Student: The target is AlpA, a phage transcriptional regulator from Desulfovibrionales: MSITLPETGFVRLPQVLQIIPVCKAAWWKGIVEGRYPKGVKLAPRTTAWRVEDIRALIDRLSNEGGA

The starting binder is a nanobody: QVQLQESGGGLVQAGGSLRLSCAASGSIDGPYVRGWYRQAPGKEREFVAGIDDDGDTLYADSVKGRFTISRDNAKNTVYLQMNSLKPEDTAVYYCAVIALVYDARSTGGRDGIDYWGQGTQVTVSS

Modelled complex:
């Protein structure tokens, strides 16, 4: 399975969860607890996450976990 | 536009129970989590429990097993059943509707629009 985070743009929830391997409920819990970024409604039926927000999260998690 | 009205707070002995209610008016283009946050004096507001559009529930670790969130869609109301209350649960409890997404055309940034009630005091005496 080839999972590549683009350098710019947006990714949909399935790709987010492959990169940050938590279940959907844990992802929502992270958002409501302020630990994960909110998604972006690009159109009425189109929700995605900004790549820069996902990269920032990955960077933050790597720094917190690198202790 | 959403307005939230909480009720059901009060004073209770440790080990007791309370049930909070939060009625909502207005409509929300989802996805959202409806639920509860709390804030004790001198502490940061923390997530307590929530229920998403699909009916799946979310709980903070500190309340799991003691609190139960539920909803009545006909009344547009969510409930928080709080059992086995401890003095540590003393706080102002805020009903909330938390947007999981924001509109790409938003001029207010990436936080979306969350809605909050005015809060109801829960006090647990030892």
């Amino acid at each position: 399975m080839s999972i590549t985070l683009p350098e710019t743009g947006f990714v949909r929830l399935p790709q987010v969860l492959q990169i940050i391997p938590v279940c959907k409920a844990a992802w929502w819990k992270g958002i409501v607890e302020g630990r994960y970024p909110k998604g972006v409604k690009l159109a009425p039926r189109t929700t995605a996450w900004r790549v820069e927000d996902i990269r920032a999260l990955i960077d933050r998690l790597s720094n917190e976990g690198g202790a | 536009q959403v307005q939230l009205q909480e009720s059901g707070g009060g004073l209770v002995q440790a080990g007791g129970s309370l049930r909070l209610s939060c009625a909502a008016s207005g409509s929300i283009d989802g996805p959202y989590v409806r639920g509860w946050y709390r804030q004790a004096p001198g502490k940061e507001r923390e997530f307590v429990a929530g229920i998403d559009d699909d009916g799946d529930t979310l709980y903070a670790d500190s309340v799991k097993g003691r609190f139960t969130i539920s909803r009545d869609n006909a009344k547009n109301t969510v409930y928080l059943q709080m059992n086995s209350l401890k003095p540590e649960d003393t706080a102002v409890y805020y009903c909330a509707v938390i947007a999981l997404v924001y509109d790409a055309r938003s001029t207010g940034g990436r936080d979306g629009i969350d809605y909050w009630g005015q809060g109801t005091q829960v006090t647990v005496s030892s």

How does it sit on the target?

Tutor: All structures and binding effects here are computed predictions rather than laboratory measurements. Numbering is sequential along each chain, not by an antibody scheme.

The binder's CDR3 loop pairs backbone to backbone with a target strand at G39 and K41, through L100, Y102 and A104. Binder V33, F47, L58, I98 and L100 cover the target helix carrying W28, I31 and V32. Salt bridges join binder D61 to target K29, D114 to target K38, and R110 to target E52 and D53.

Student: Does L100→Y weaken or strengthen the association?

Tutor: It is predicted to weaken it greatly. The leucine rests against target W28 and I31 while its backbone hydrogen-bonds to target G39. With tyrosine, the binder has no reliable placement, so perhaps the larger, more polar ring does not fit.

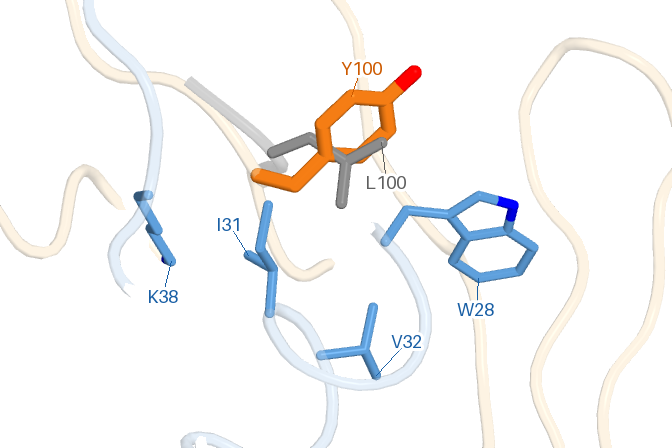
L100→Y beside target W28, I31, V32 and K38, with the old side chain gray, the new one orange and target residues blue. Here and below, any dashes link polar atoms that lie close in one sampled model; the description keeps to bonds found in a majority of the models.

Student: Does A99→D enhance binding?

Tutor: No, it reduces predicted binding. This CDR3 position keeps its backbone hydrogen bond to target K38, and the new acid gains no salt bridge. The contacts leave the decline unexplained.

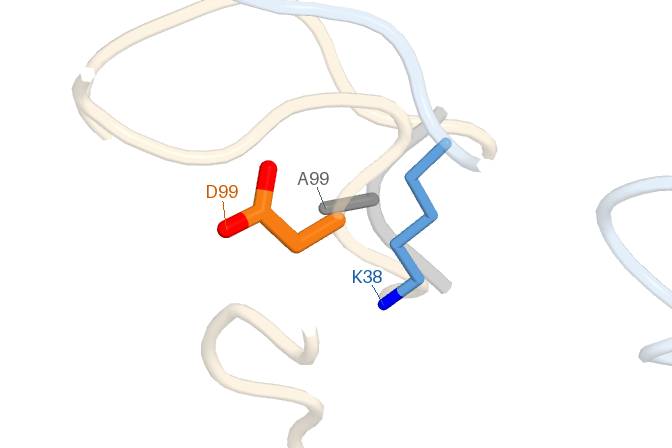
A99→D beside target K38.

Student: Is D103→I better, worse or the same as the current lead?

Tutor: Worse, by prediction. The CDR3 aspartate only grazes target K41, yet with isoleucine the binding arrangement becomes uncertain. A branched hydrophobic side chain may suit this part of the loop poorly.

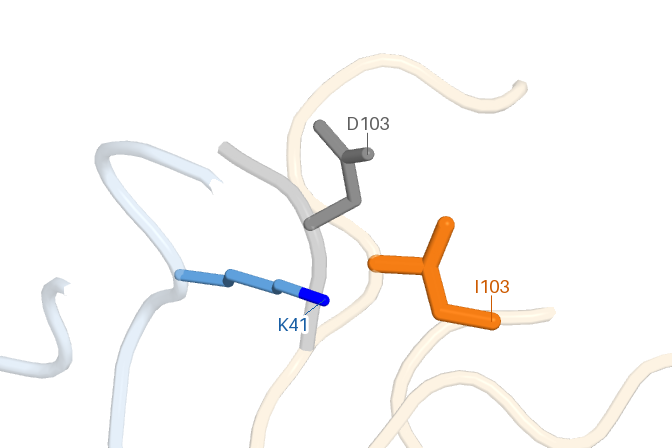
D103→I beside target K41.

Student: Does G30→A weaken or strengthen the association?

Tutor: It weakens the modelled association. Either residue in this CDR1 position only brushes target K41. Elsewhere, binder Y102 and D111 lose contacts with target K38, and binder R110 loses its salt bridge to target E52. Glycine may permit a loop shape that helps seat CDR3.

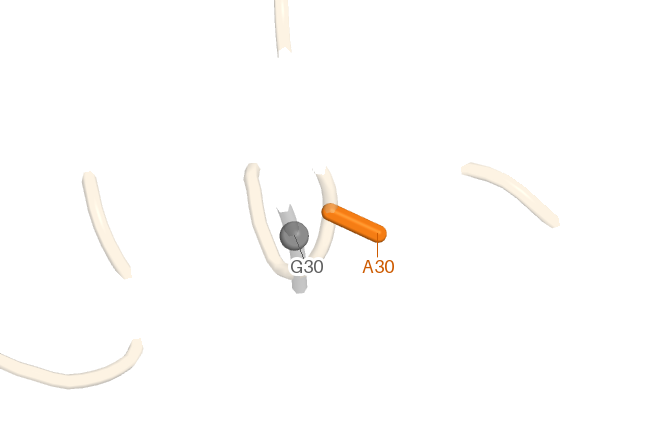
G30→A, with no target residue near enough to draw.

Student: Does D29→E enhance binding?

Tutor: No, predicted binding is essentially unaltered. The longer CDR1 side chain keeps both the charge and the marginal contact with target K41. The starting design remains the current lead.

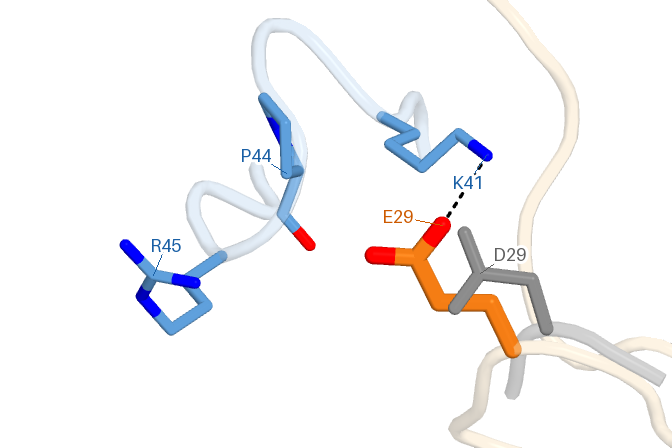
D29→E with target K41, P44 and R45.

Student: How does A104→E compare with the current lead?

Tutor: It is predicted to be worse. Glutamate lies against target R50 and forms a salt bridge with it, but the backbone hydrogen bond to target K41 disappears. Binder Y102 also loses its hydrogen bond to target R50 and its packing on target G39. Although binder R110 no longer sits near that arginine's like charge, the disturbance along CDR3 seems to outweigh the gains.

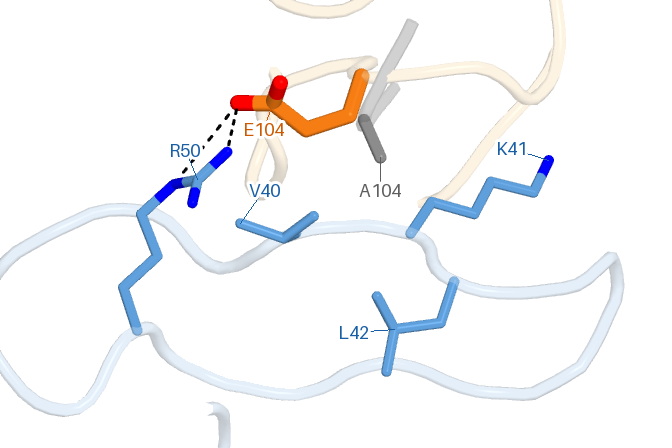
A104→E with target V40, K41, L42 and R50.

Student: Does V101→A weaken or strengthen the association?

Tutor: It strengthens the predicted association and joins the current lead. Valine touches target G39, whereas alanine touches both G39 and V40. The smaller side chain plausibly lets CDR3 settle closer to the target strand.

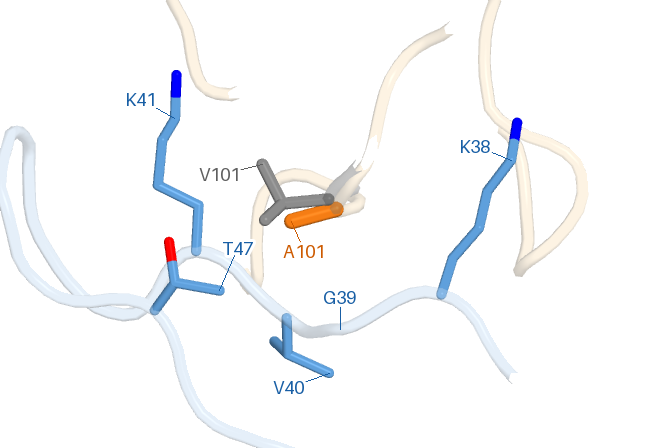
V101→A with target K38, G39, V40, K41 and T47.

Student: Does D111→A enhance binding?

Tutor: No, computed binding is about the same. The CDR3 aspartate has a backbone hydrogen bond to target K38, while alanine makes no lasting contact. That bond appears dispensable here, but the change is not kept.

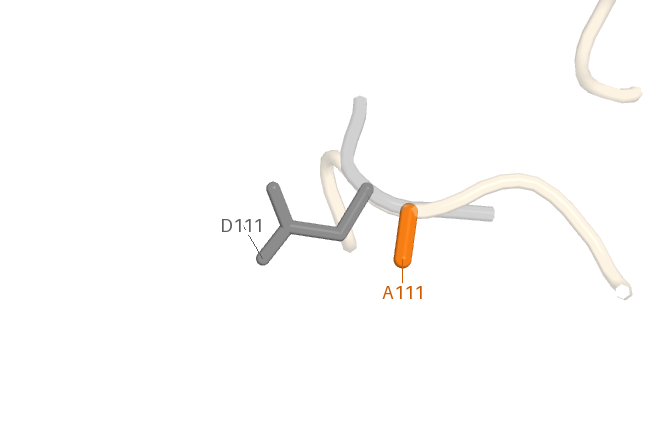
D111→A, with no target residue within drawing range.

Student: Is D103→E better, worse or the same?

Tutor: About the same in the prediction, so D103 stays. Glutamate turns a glancing contact with target K41 into packing and a salt bridge. Such a pair can bring little net benefit, since the charges must shed water and the side chains lose freedom. Together with the isoleucine round, this suggests that the position prefers a polar or acidic residue.

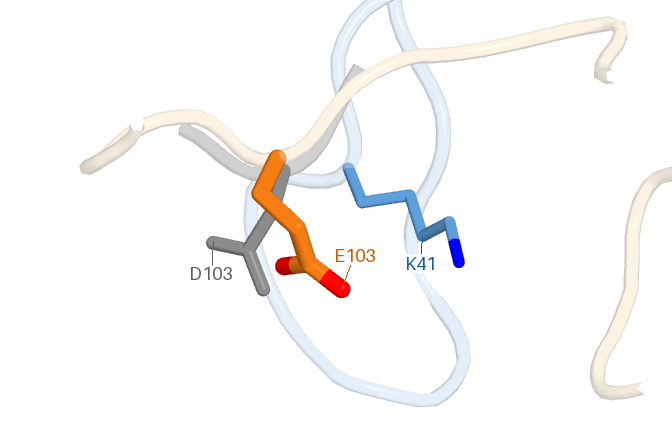
D103→E beside target K41.

Student: Does L100→T weaken or strengthen the association?

Tutor: It sharply weakens the predicted association, and no dependable arrangement emerges. Threonine is shorter, polar and branched near the backbone, so it probably cannot replace leucine's hydrophobic contact with target W28 and I31.

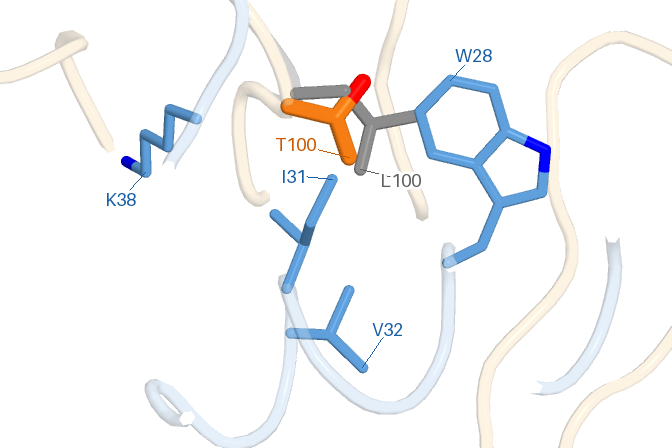
L100→T with target W28, I31, V32 and K38.

Student: Does P31→L enhance binding?

Tutor: Yes, it enhances predicted binding. In CDR1, proline lies against target K41, while leucine reaches target W28 instead. Covering that aromatic ring with a hydrophobic side chain likely outweighs a lost contact between binder A104 and target L42. The current lead now carries P31→L + V101→A.

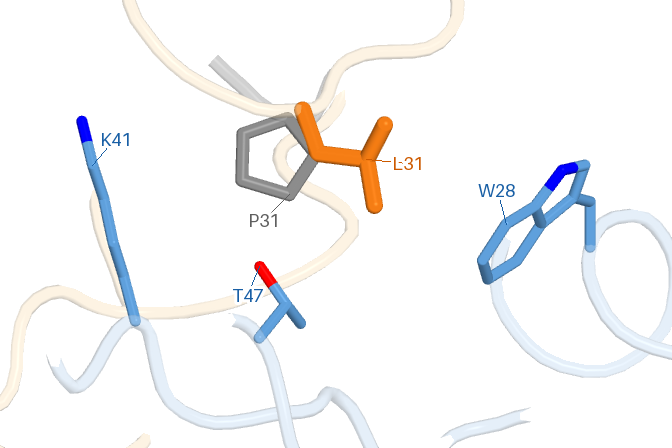
P31→L with target W28, K41 and T47.

Student: Is D52→E better, worse or the same as that lead?

Tutor: Much the same, as modelled, and it is not carried forward. Either acid at this CDR2 position rests on target W28. Binder D54 loses a salt bridge to target K24, apparently at little cost.

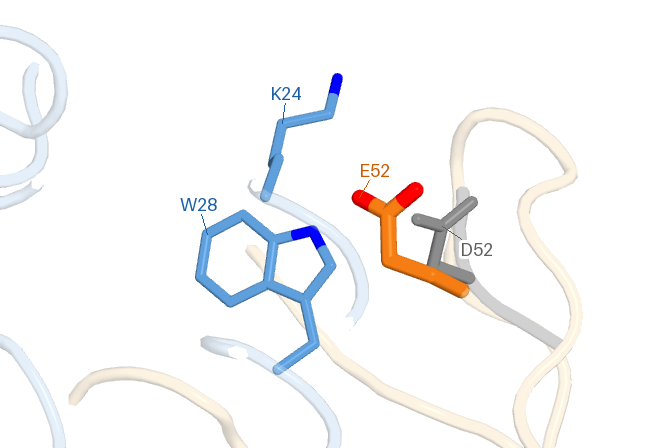
D52→E with target K24 and W28.

Student: Does L100→G weaken or strengthen the association?

Tutor: It is expected to weaken it greatly. Glycine has no side chain to offer target W28 and I31, and the binder cannot be placed with confidence. Added flexibility may also unsettle the backbone pairing with target G39.

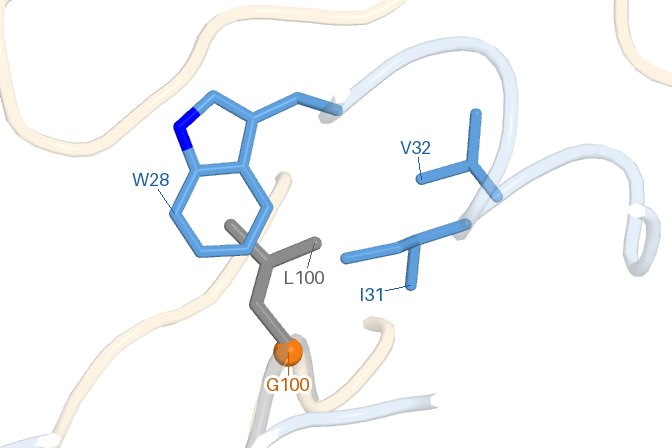
L100→G with target W28, I31 and V32.

Student: Does L31→M enhance binding?

Tutor: No, it reduces predicted binding. Methionine keeps the contact with target W28 and adds target T47, but binder D52 leaves target W28 and binder D54 loses its bridge to target K24. That bridge also disappears without clear cost in the D52→E round, so poorer packing around the tryptophan is the likelier cause. Leucine stays.

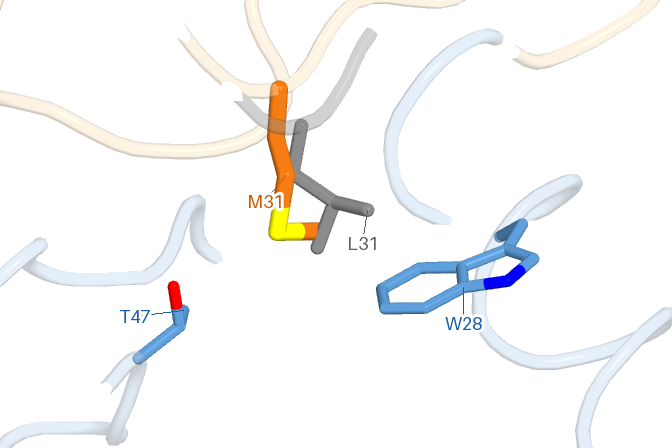
L31→M with target W28 and T47.

Student: Is D114→N better, worse or the same as the current lead?

Tutor: Better, by prediction, and it is kept. This CDR3 position trades its salt bridge with target K38 for a hydrogen bond. Meanwhile, binder D111 gains a salt bridge to that lysine and binder Y102 gains packing against it. The neutral amide may free the lysine to sit more favorably among its partners.

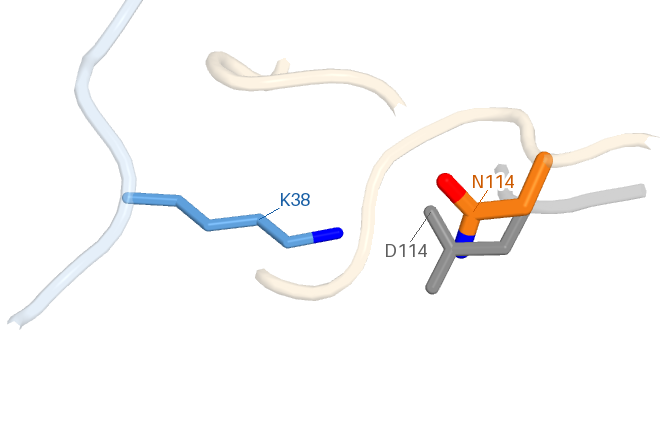
D114→N beside target K38.

Student: Does L100→F weaken or strengthen the association?

Tutor: It greatly weakens the computed association. Phenylalanine keeps leucine's contacts and adds target V32, while binder A101 gains target K41. However, binder L31 loses target W28, and target V32 loses both its packing with binder V33 and its backbone hydrogen bond with binder Y37. The bulky ring seems to push neighboring binder residues off the helix.

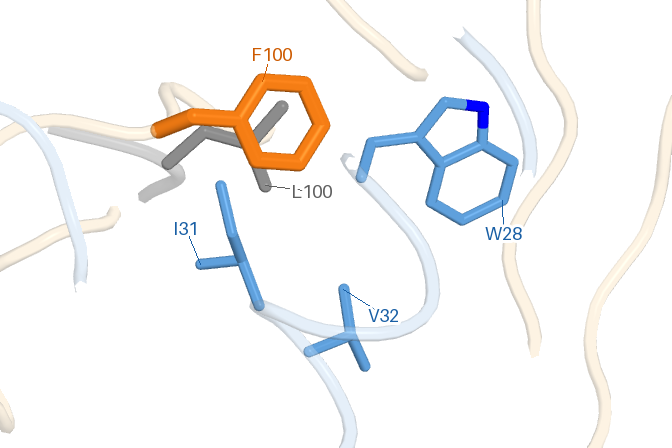
L100→F with target W28, I31 and V32.

Student: Which design is best overall?

Tutor: The one carrying P31→L + V101→A + D114→N: QVQLQESGGGLVQAGGSLRLSCAASGSIDGLYVRGWYRQAPGKEREFVAGIDDDGDTLYADSVKGRFTISRDNAKNTVYLQMNSLKPEDTAVYYCAVIALAYDARSTGGRDGINYWGQGTQVTVSS

It is predicted to bind far better than the start, and its interface is modelled with confidence.

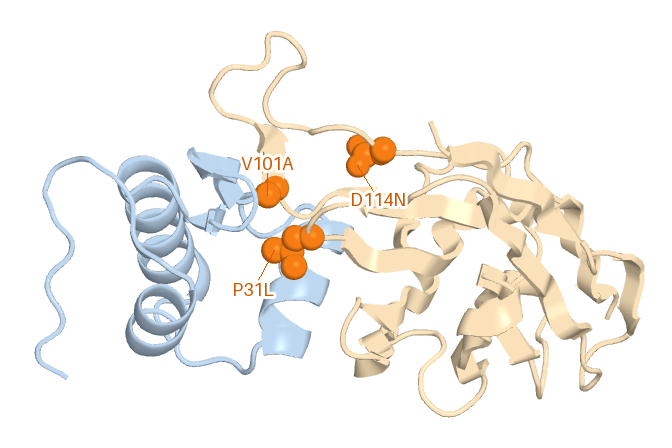
The whole final complex, with the target pale blue, the binder pale orange and side chains that differ from the start as orange spheres.

Student: What does this target want from a binder?

Tutor: The predictions favor closely fitted hydrophobic cover over target W28, I31 and V32. Binder position 100 is especially demanding, with leucine far ahead of glycine, threonine and both aromatic replacements. At binder position 31, leucine beats proline and methionine. Binder V33, Y37, F47 and I98 also meet this helix, though no round tests them.

Along the target strand, they favor backbone pairing through binder L100 and Y102, with a small alanine between them. Around target K38, they favor a neutral amide at binder position 114, with D111 supplying the salt bridge.

They also favor keeping the binder's G30, A99 and A104 small and position 103 acidic. Avoid adding bulk or charge merely to gain a contact: on this surface, a new contact can come at the expense of its neighbors.